# Mutating a minibinder against a STAS/SEC14 domain-containing protein

The target is a STAS/SEC14 domain-containing protein from Gammaproteobacteria.

Target sequence: MNSIQMVGWPVVTVSFNRPASDDDARQWLVDLSGLLAREQPFSLIIQAKPNSEFSPEARRELGLWFKENRITLGAFCRGIARVVLSEEEGDRVVSDNMKKAMPFPMVSCLDFDQARDWAIERCHQTIA

Starting binder, the first template: SNLFENFSDAEIEAIVFLAFGEGDKEEAKEVLNMTDEEFDKMYDILKEAGKEFKKEFDDFFFS

Computed backbone of the complex, before any changes:
Amino acid sequence: MNSIQMVGWPVVTVSFNRPASDDDARQWLVDLSGLLAREQPFSLIIQAKPNSEFSPEARRELGLWFKENRITLGAFCRGIARVVLSEEEGDRVVSDNMKKAMPFPMVSCLDFDQARDWAIERCHQTIA
Amino acid sequence: SNLFENFSDAEIEAIVFLAFGEGDKEEAKEVLNMTDEEFDKMYDILKEAGKEFKKEFDDFFFS
Repeated sequence: MNSIQMVGWPVVTVSFNRPASDDDARQWLVDLSGLLAREQPFSLIIQAKPNSEFSPEARRELGLWFKENRITLGAFCRGIARVVLSEEEGDRVVSDNMKKAMPFPMVSCLDFDQARDWAIERCHQTIA
Repeated sequence: SNLFENFSDAEIEAIVFLAFGEGDKEEAKEVLNMTDEEFDKMYDILKEAGKEFKKEFDDFFFS
């Protein structure tokens, strides 16, 4: 199983399955840029296994990627749902600060089906 | 955490730039449209808030 799996369109599911090498993390950022290059609405579902991880350098590059692509994310990313195991985890990882800082809606969901339904609805929203 | 409770929208944008970037002091200053003197007084506060935000950002992806 790959450390990072990304499948589907326009609802894109990203699964972090185990510690990623920096090469795998960088390739994933290239693939994320590919989603933006389509210039069409999409939404993301994020699933992370407990042992998944990026190195400090890969985490820095991820942050930089979001900074560099903030405007384009606002234009095409309709929302990101994080699948969590508990409401406590959801409150921690989809914090009020995160929701305020990001250019797209965010939610935590206790199971994948809830996240998928939310993400589908996000893809059908028209942004003015 | 109530990290952003006491910051304006422009200050939040600056904090996010400082959280994610190298050499971003000048970008953060431009977002705030401040003089150098005004910005220098705030810089350490915004930078520390950026470090705290980056931890929350990383936690969103990895539990």

Every structure and every effect on binding described here is computed rather than measured.

1. The mutation is F4L, in the binder's N-terminal loop, where F4 lies against target N97, K100 and A101 and makes a backbone hydrogen bond to N97. Predicted binding after F4L is improved. Leucine keeps the hydrogen bond and the contacts with N97 and K100, giving up A101, while binder E22 and F53 settle against target R60 and N97, respectively. A smaller hydrophobic side chain seems sufficient here and may let the binder seat more comfortably. F4L joins the template.

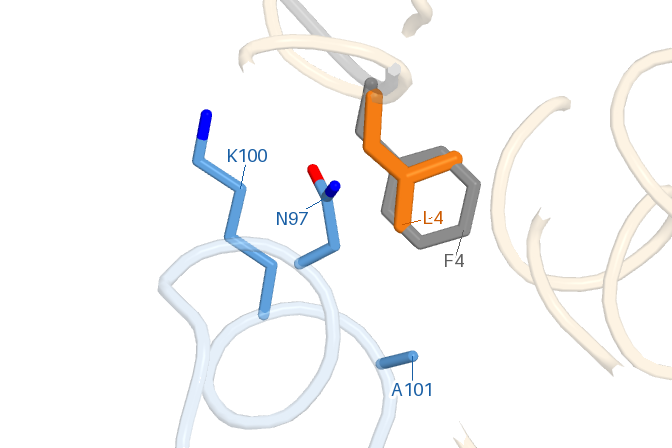
F4L, with the old side chain in gray, the new one in orange and target N97, K100 and A101 in blue. Throughout, dashed lines are the polar contacts of just the one model drawn; the text goes by what most predictions agree on, which may be fewer bonds.

2. This mutant combines D58E and F60W in helix 3. Binder D58 forms a salt bridge with target R59, and F60 nestles among target I46, I80, R82, V94, M98 and M106. We'd expect binding to be weaker than the template's. E58 still touches R59 but loses the salt bridge, and W60 trades packing against R82 and V94 for V93. Both replacements may be too large for the existing geometry, though their effects can't be separated.

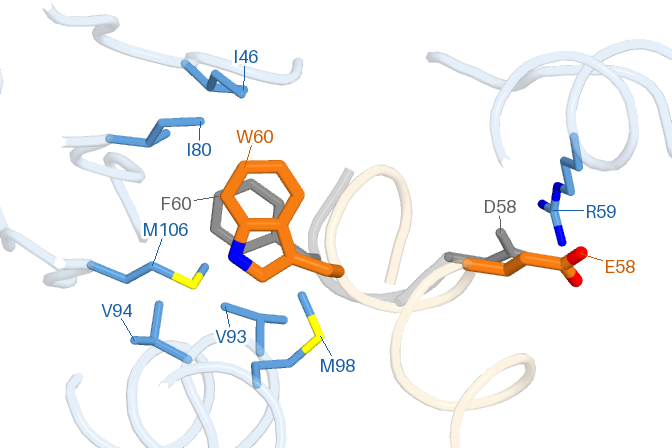
F60W and D58E beside target I46, R59, I80, V93, V94, M98 and M106.

3. F20Q replaces a helix 1 ring that rests on target G63, F66, K67 and M102. Following F20Q, the modelled complex shows essentially unchanged binding. Glutamine retains only G63 from that set, but a backbone-to-backbone hydrogen bond forms with target L64. Binder L4 stays as it is in the sequence, while binder F61 reaches target I46 and binder S63 hydrogen-bonds to target E89. These gains plausibly offset the lost packing. The template keeps F20.

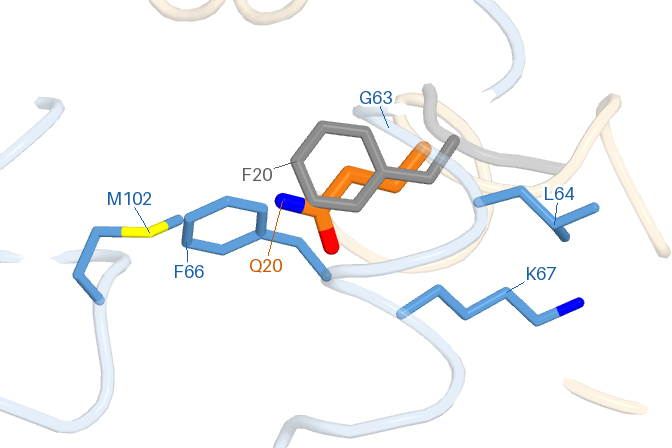
F20Q with target G63, L64, F66, K67 and M102.

4. V16L in helix 1 comes with F62R in the C-terminal loop. Binder V16 only grazes target R70 and A101, whereas F62 contacts target F16, E53, F54 and R59. The predicted interaction loses strength against the template. L16 reaches R70, and R62 gains a salt bridge to E53 and a backbone hydrogen bond to target R82. However, the arginine leaves the target's aromatic rings and puts a positive charge near R59, which probably outweighs those gains.

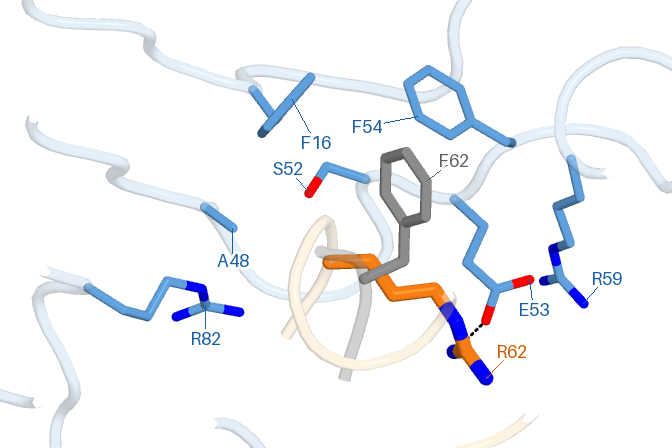
F62R among target F16, A48, S52, E53, F54, R59 and R82.

5. F20V and G21Y alter the end of helix 1 and the adjoining loop. Binder F20 covers target G63, F66, K67 and M102, while G21 just brushes target L64 and K67. With these mutations, computed affinity falls. Y21 lies against target F66, K67 and R70, but V20 makes only glancing contact. A ring at position 21 apparently can't stand in for the one removed, and losing glycine may also strain the loop.

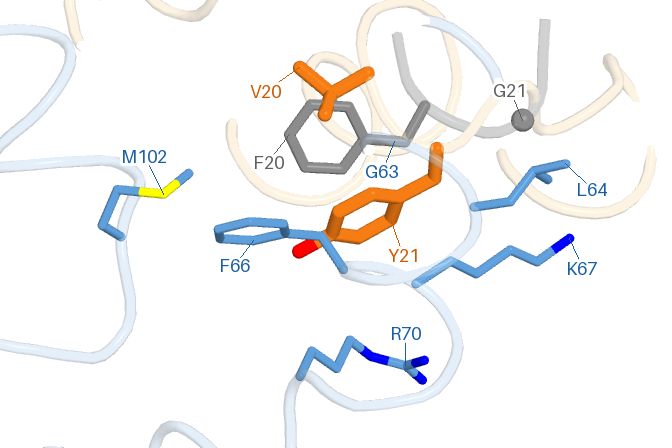
F20V and G21Y with target G63, L64, F66, K67, R70 and M102.

6. F61V and F62R change neighbouring rings in the C-terminal loop. Binder F61 touches target F16, L62 and F66, and binder F62 touches target F16, E53, F54 and R59. Predicted binding after the pair is reduced. V61 contacts target F54 and L62, while R62 sits by E53 and the like-charged R59. Neither reaches target F16. Both mutants containing F62R have fared worse, suggesting that this patch prefers a ring to a cation, although neither tests it alone.

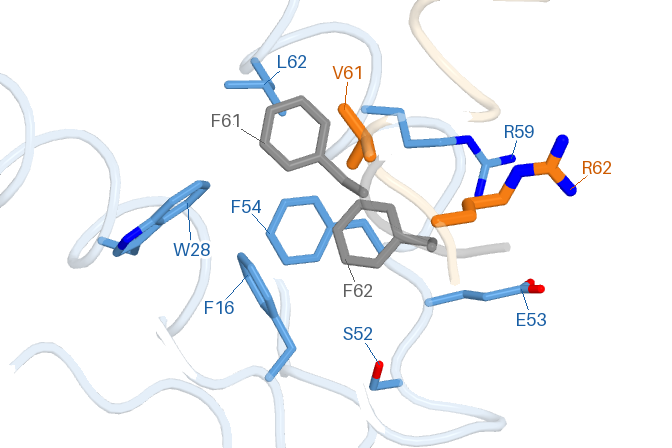
F62R and F61V near target F16, W28, S52, E53, F54, R59 and L62.

7. S1Y and E22Q are both loop mutations. Binder S1 has marginal contact with target N97, and E22 leans on target R60 and forms a salt bridge with it. For this mutant, we'd expect binding to be far weaker than the template's. Neither new residue holds a steady contact with the target. Glutamine has glutamate's shape without its charge, so the lost salt bridge is the likeliest cause, though S1Y may contribute.

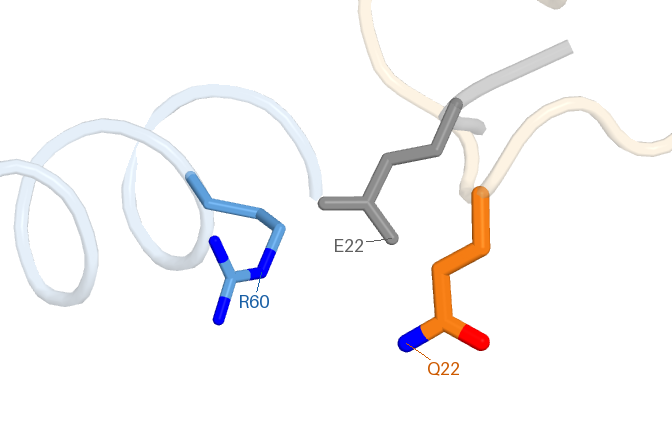
E22Q and target R60.

8. S1A is paired with F20Y. Binder S1 skims target N97, and F20 sits on target G63, F66, K67 and M102. Following these mutations, the modelled complex shows impaired binding. A1 is as peripheral as the serine was, but Y20 keeps only G63, and binder E22 loses its packing against target R60. The added hydroxyl may displace the rigid ring, without the compensating hydrogen bonds seen with flexible glutamine.

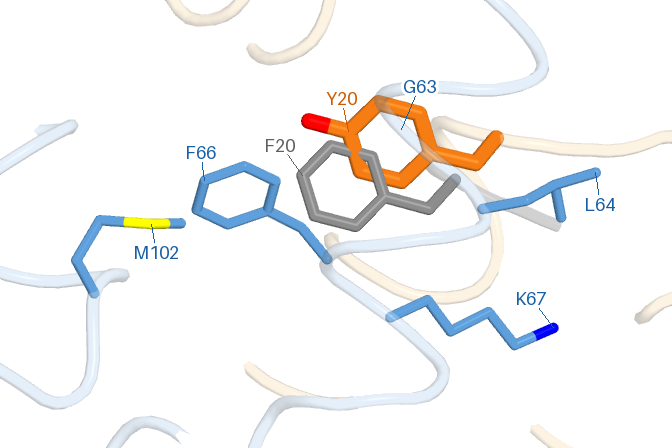
F20Y beside target G63, L64, F66, K67 and M102.

9. F20N on its own replaces the same ring over target G63, F66, K67 and M102. The predicted interaction loses a great deal of strength against the template. N20 leaves that patch and only grazes target R60, and the binder appears to shift its pose. Polarity alone can't be the reason, since glutamine is tolerated. Asparagine may be too short to keep contact with G63, or less comfortable in the helix.

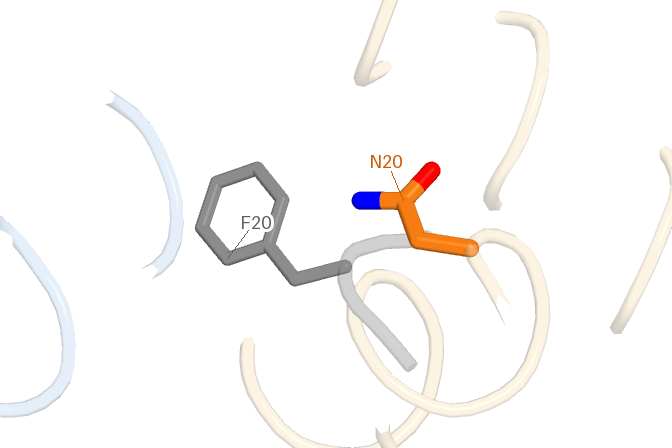
F20N, with the old binder laid onto the new pose and no target residue near enough to draw.

10. F17I in helix 1 comes with N33G in a loop. Binder F17 rests against target K67, and N33 has no lasting target contact. With these mutations, computed affinity rises. I17 still touches K67 and G33 stays off the interface, but binder V16 now engages target F66, K67 and R70, while binder F53 and F61 shed some contacts. The smaller residue may let helix 1 settle closer, or glycine may ease the loop. Both mutations enter the template alongside F4L.

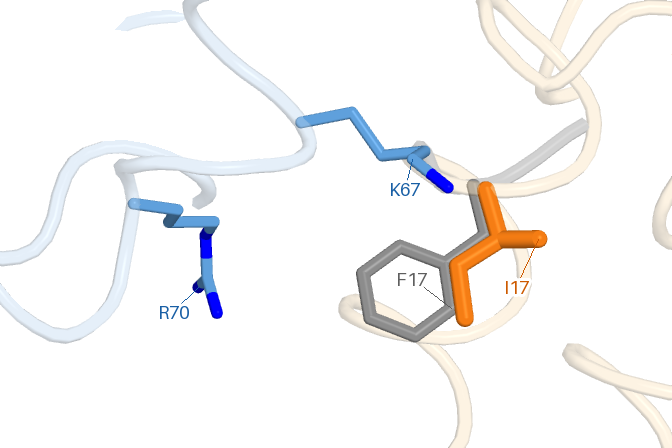
F17I with target K67 and R70.

11. E56D and F57Y are neighbours in helix 3. Binder E56 hydrogen-bonds to target S95 and N97, and F57 fits against target L62, G63, F66, M98 and M102. Predicted binding after the pair is sharply reduced. D56 keeps the hydrogen bonds but loses its packing against N97. Y57 hydrogen-bonds to the target backbone at R59 and G63 while leaving F66, M98 and M102, and binder V16 loses its packing too. The new polar bonds seem a poor exchange for hydrophobic burial.

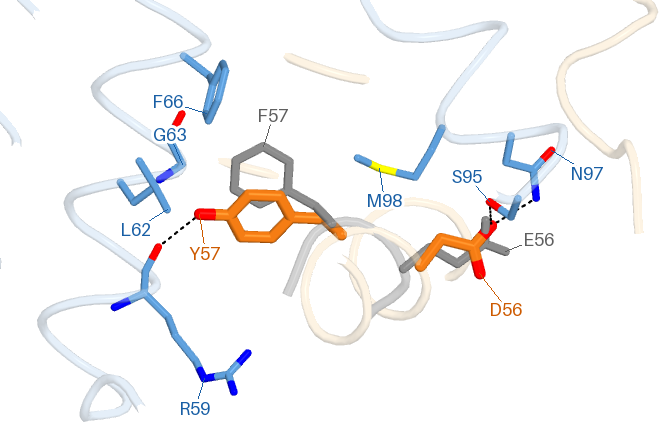
F57Y and E56D among target R59, L62, G63, F66, S95, N97 and M98.

12. F57D alone replaces the ring that touches target L62, G63, F66, M98 and M102. We'd expect this mutant to bind far more weakly than the template. Aspartate retains only M98, and binder V16 and F20 both come away from target F66. A short, charged side chain probably leaves this hydrophobic site underfilled and is costly to strip of water.

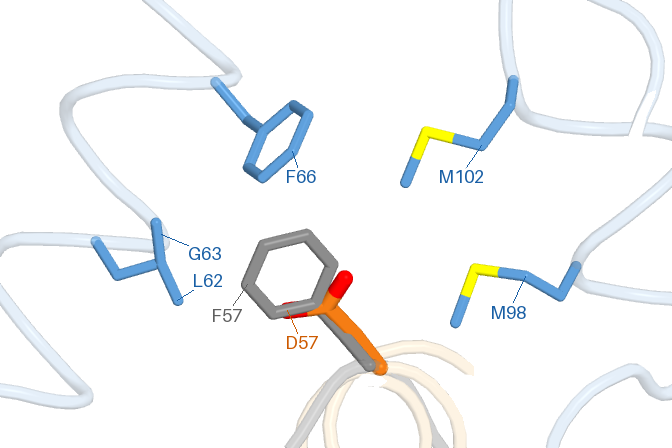
F57D with target L62, G63, F66, M98 and M102.

13. F57L is combined with S63D at the C-terminus. Binder F57 occupies the site just described, and S63 lightly touches target R82, E89, R92 and V93. Following these mutations, the modelled complex shows severely impaired binding. L57 keeps only target M98. D63 contacts V93 and forms a salt bridge with R92, but also approaches the negatively charged E89. Hydrophobicity without the ring's reach seems insufficient at position 57, though repulsion at D63 could add to the loss.

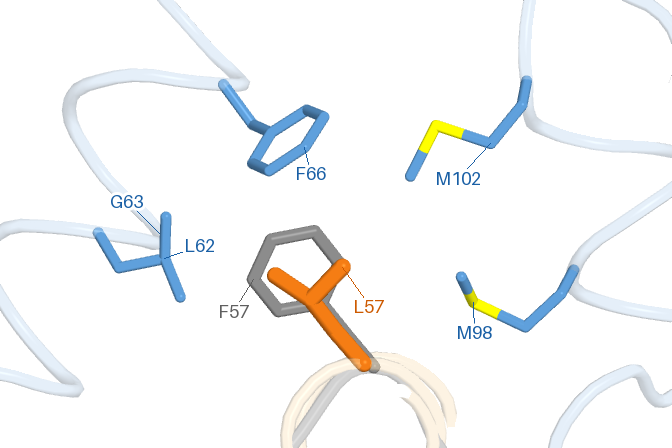
F57L beside target L62, G63, F66, M98 and M102.

14. This mutant carries E13N in helix 1 and F60V in helix 3. Binder E13 brushes target R70 and I71, while F60 is surrounded by target I46, I80, R82, V93, V94, M98 and M106. The predicted interaction loses strength against the template. N13 remains marginal. V60 preserves the backbone hydrogen bond to R82, but its packing shrinks to M98 and M106, so an underfilled pocket is the likely explanation.

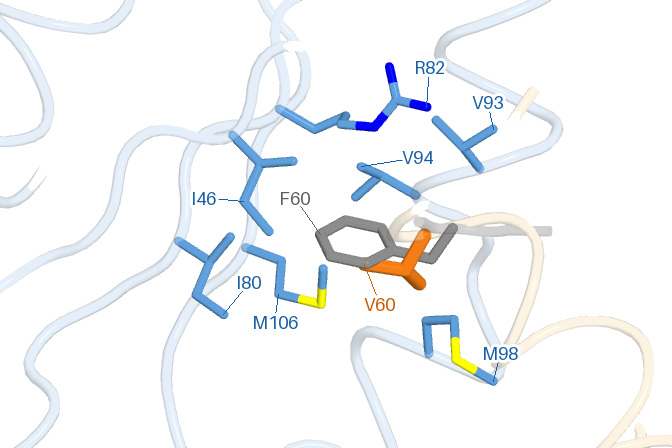
F60V among target I46, I80, R82, V93, V94, M98 and M106.

15. L4F and I17F restore the starting phenylalanines while leaving G33 in place. Binder L4 touches target N97, K100 and A101 in the current template, and I17 touches target K67. With these mutations, computed affinity falls. F4 misses A101, F17 keeps K67, and binder V16 loses its hold on target F66, K67 and R70. This supports smaller aliphatic residues at one or both positions, and suggests that G33 alone doesn't produce the V16 contacts.

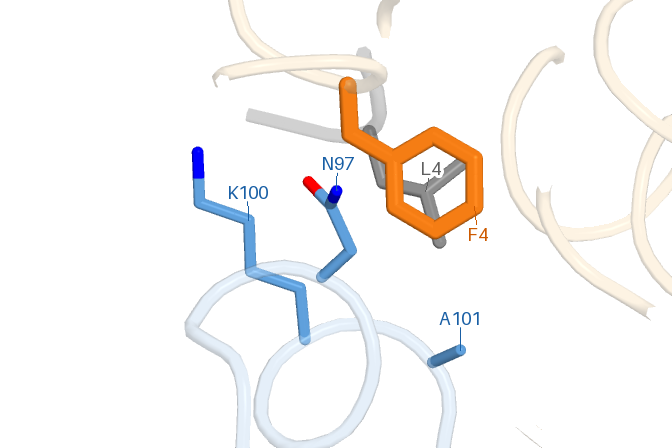
L4F with target N97, K100 and A101.

16. L3F and F61L lie in the loops at opposite ends of the binder. L3 makes a backbone hydrogen bond to target N97, and F61 contacts target F16 and L62. Predicted binding after the pair is improved. F3 keeps the hydrogen bond and adds packing against N97. L61 retains F16, exchanges L62 for target W28 and I46, and gains a backbone hydrogen bond to target R82. Leucine may fit that hydrophobic recess better, but either mutation could drive the gain. Both are kept.

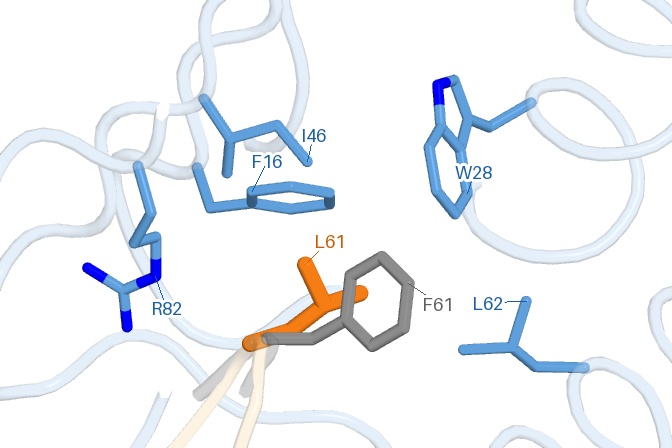
F61L with target F16, W28, I46, L62 and R82.

The best design overall is mutant 16, which carries L3F, F4L, F17I, N33G and F61L. It is predicted to bind far better than the starting binder, and its interface is modelled with confidence.

Final sequence: SNFLENFSDAEIEAIVILAFGEGDKEEAKEVLGMTDEEFDKMYDILKEAGKEFKKEFDDFLFS

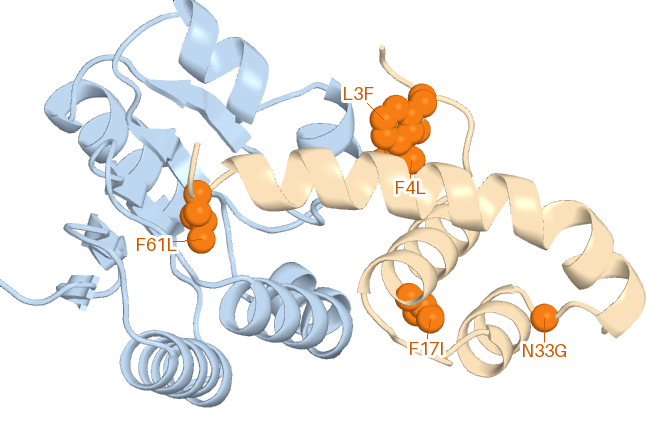
The whole final complex, with the target in pale blue, the binder in pale orange and the side chains that differ from the start as orange spheres.

For this target, the predictions favor a hydrophobic core built on helix 3 and the loop after it. They favor phenylalanine at binder position 57 against target L62, F66, M98 and M102, at position 60 in the pocket lined by target I46, I80 and M106, and at position 62 beside target F16 and F54. The evidence is most direct at 57, since 60 and 62 change only in paired mutants. Medium-sized aliphatic residues appear to suit binder positions 4, 17 and 61, with V16 lying against target F66, K67 and R70. Binder position 20 accepts phenylalanine or glutamine.

Around that core, the favored designs hydrogen-bond to target S95 and N97 through binder E56 and the N-terminal backbone, and keep acidic residues near target R60, K67 and R70. The predictions argue against a small, charged or hydroxyl-bearing residue at binder position 57 and against asparagine at 20. More tentatively, they disfavor valine or tyrosine at 20, tryptophan or valine at 60, arginine at 62 and removing the charge at 22. In these models, a new salt bridge or hydrogen bond generally fails to repay the loss of well-fitted hydrophobic packing.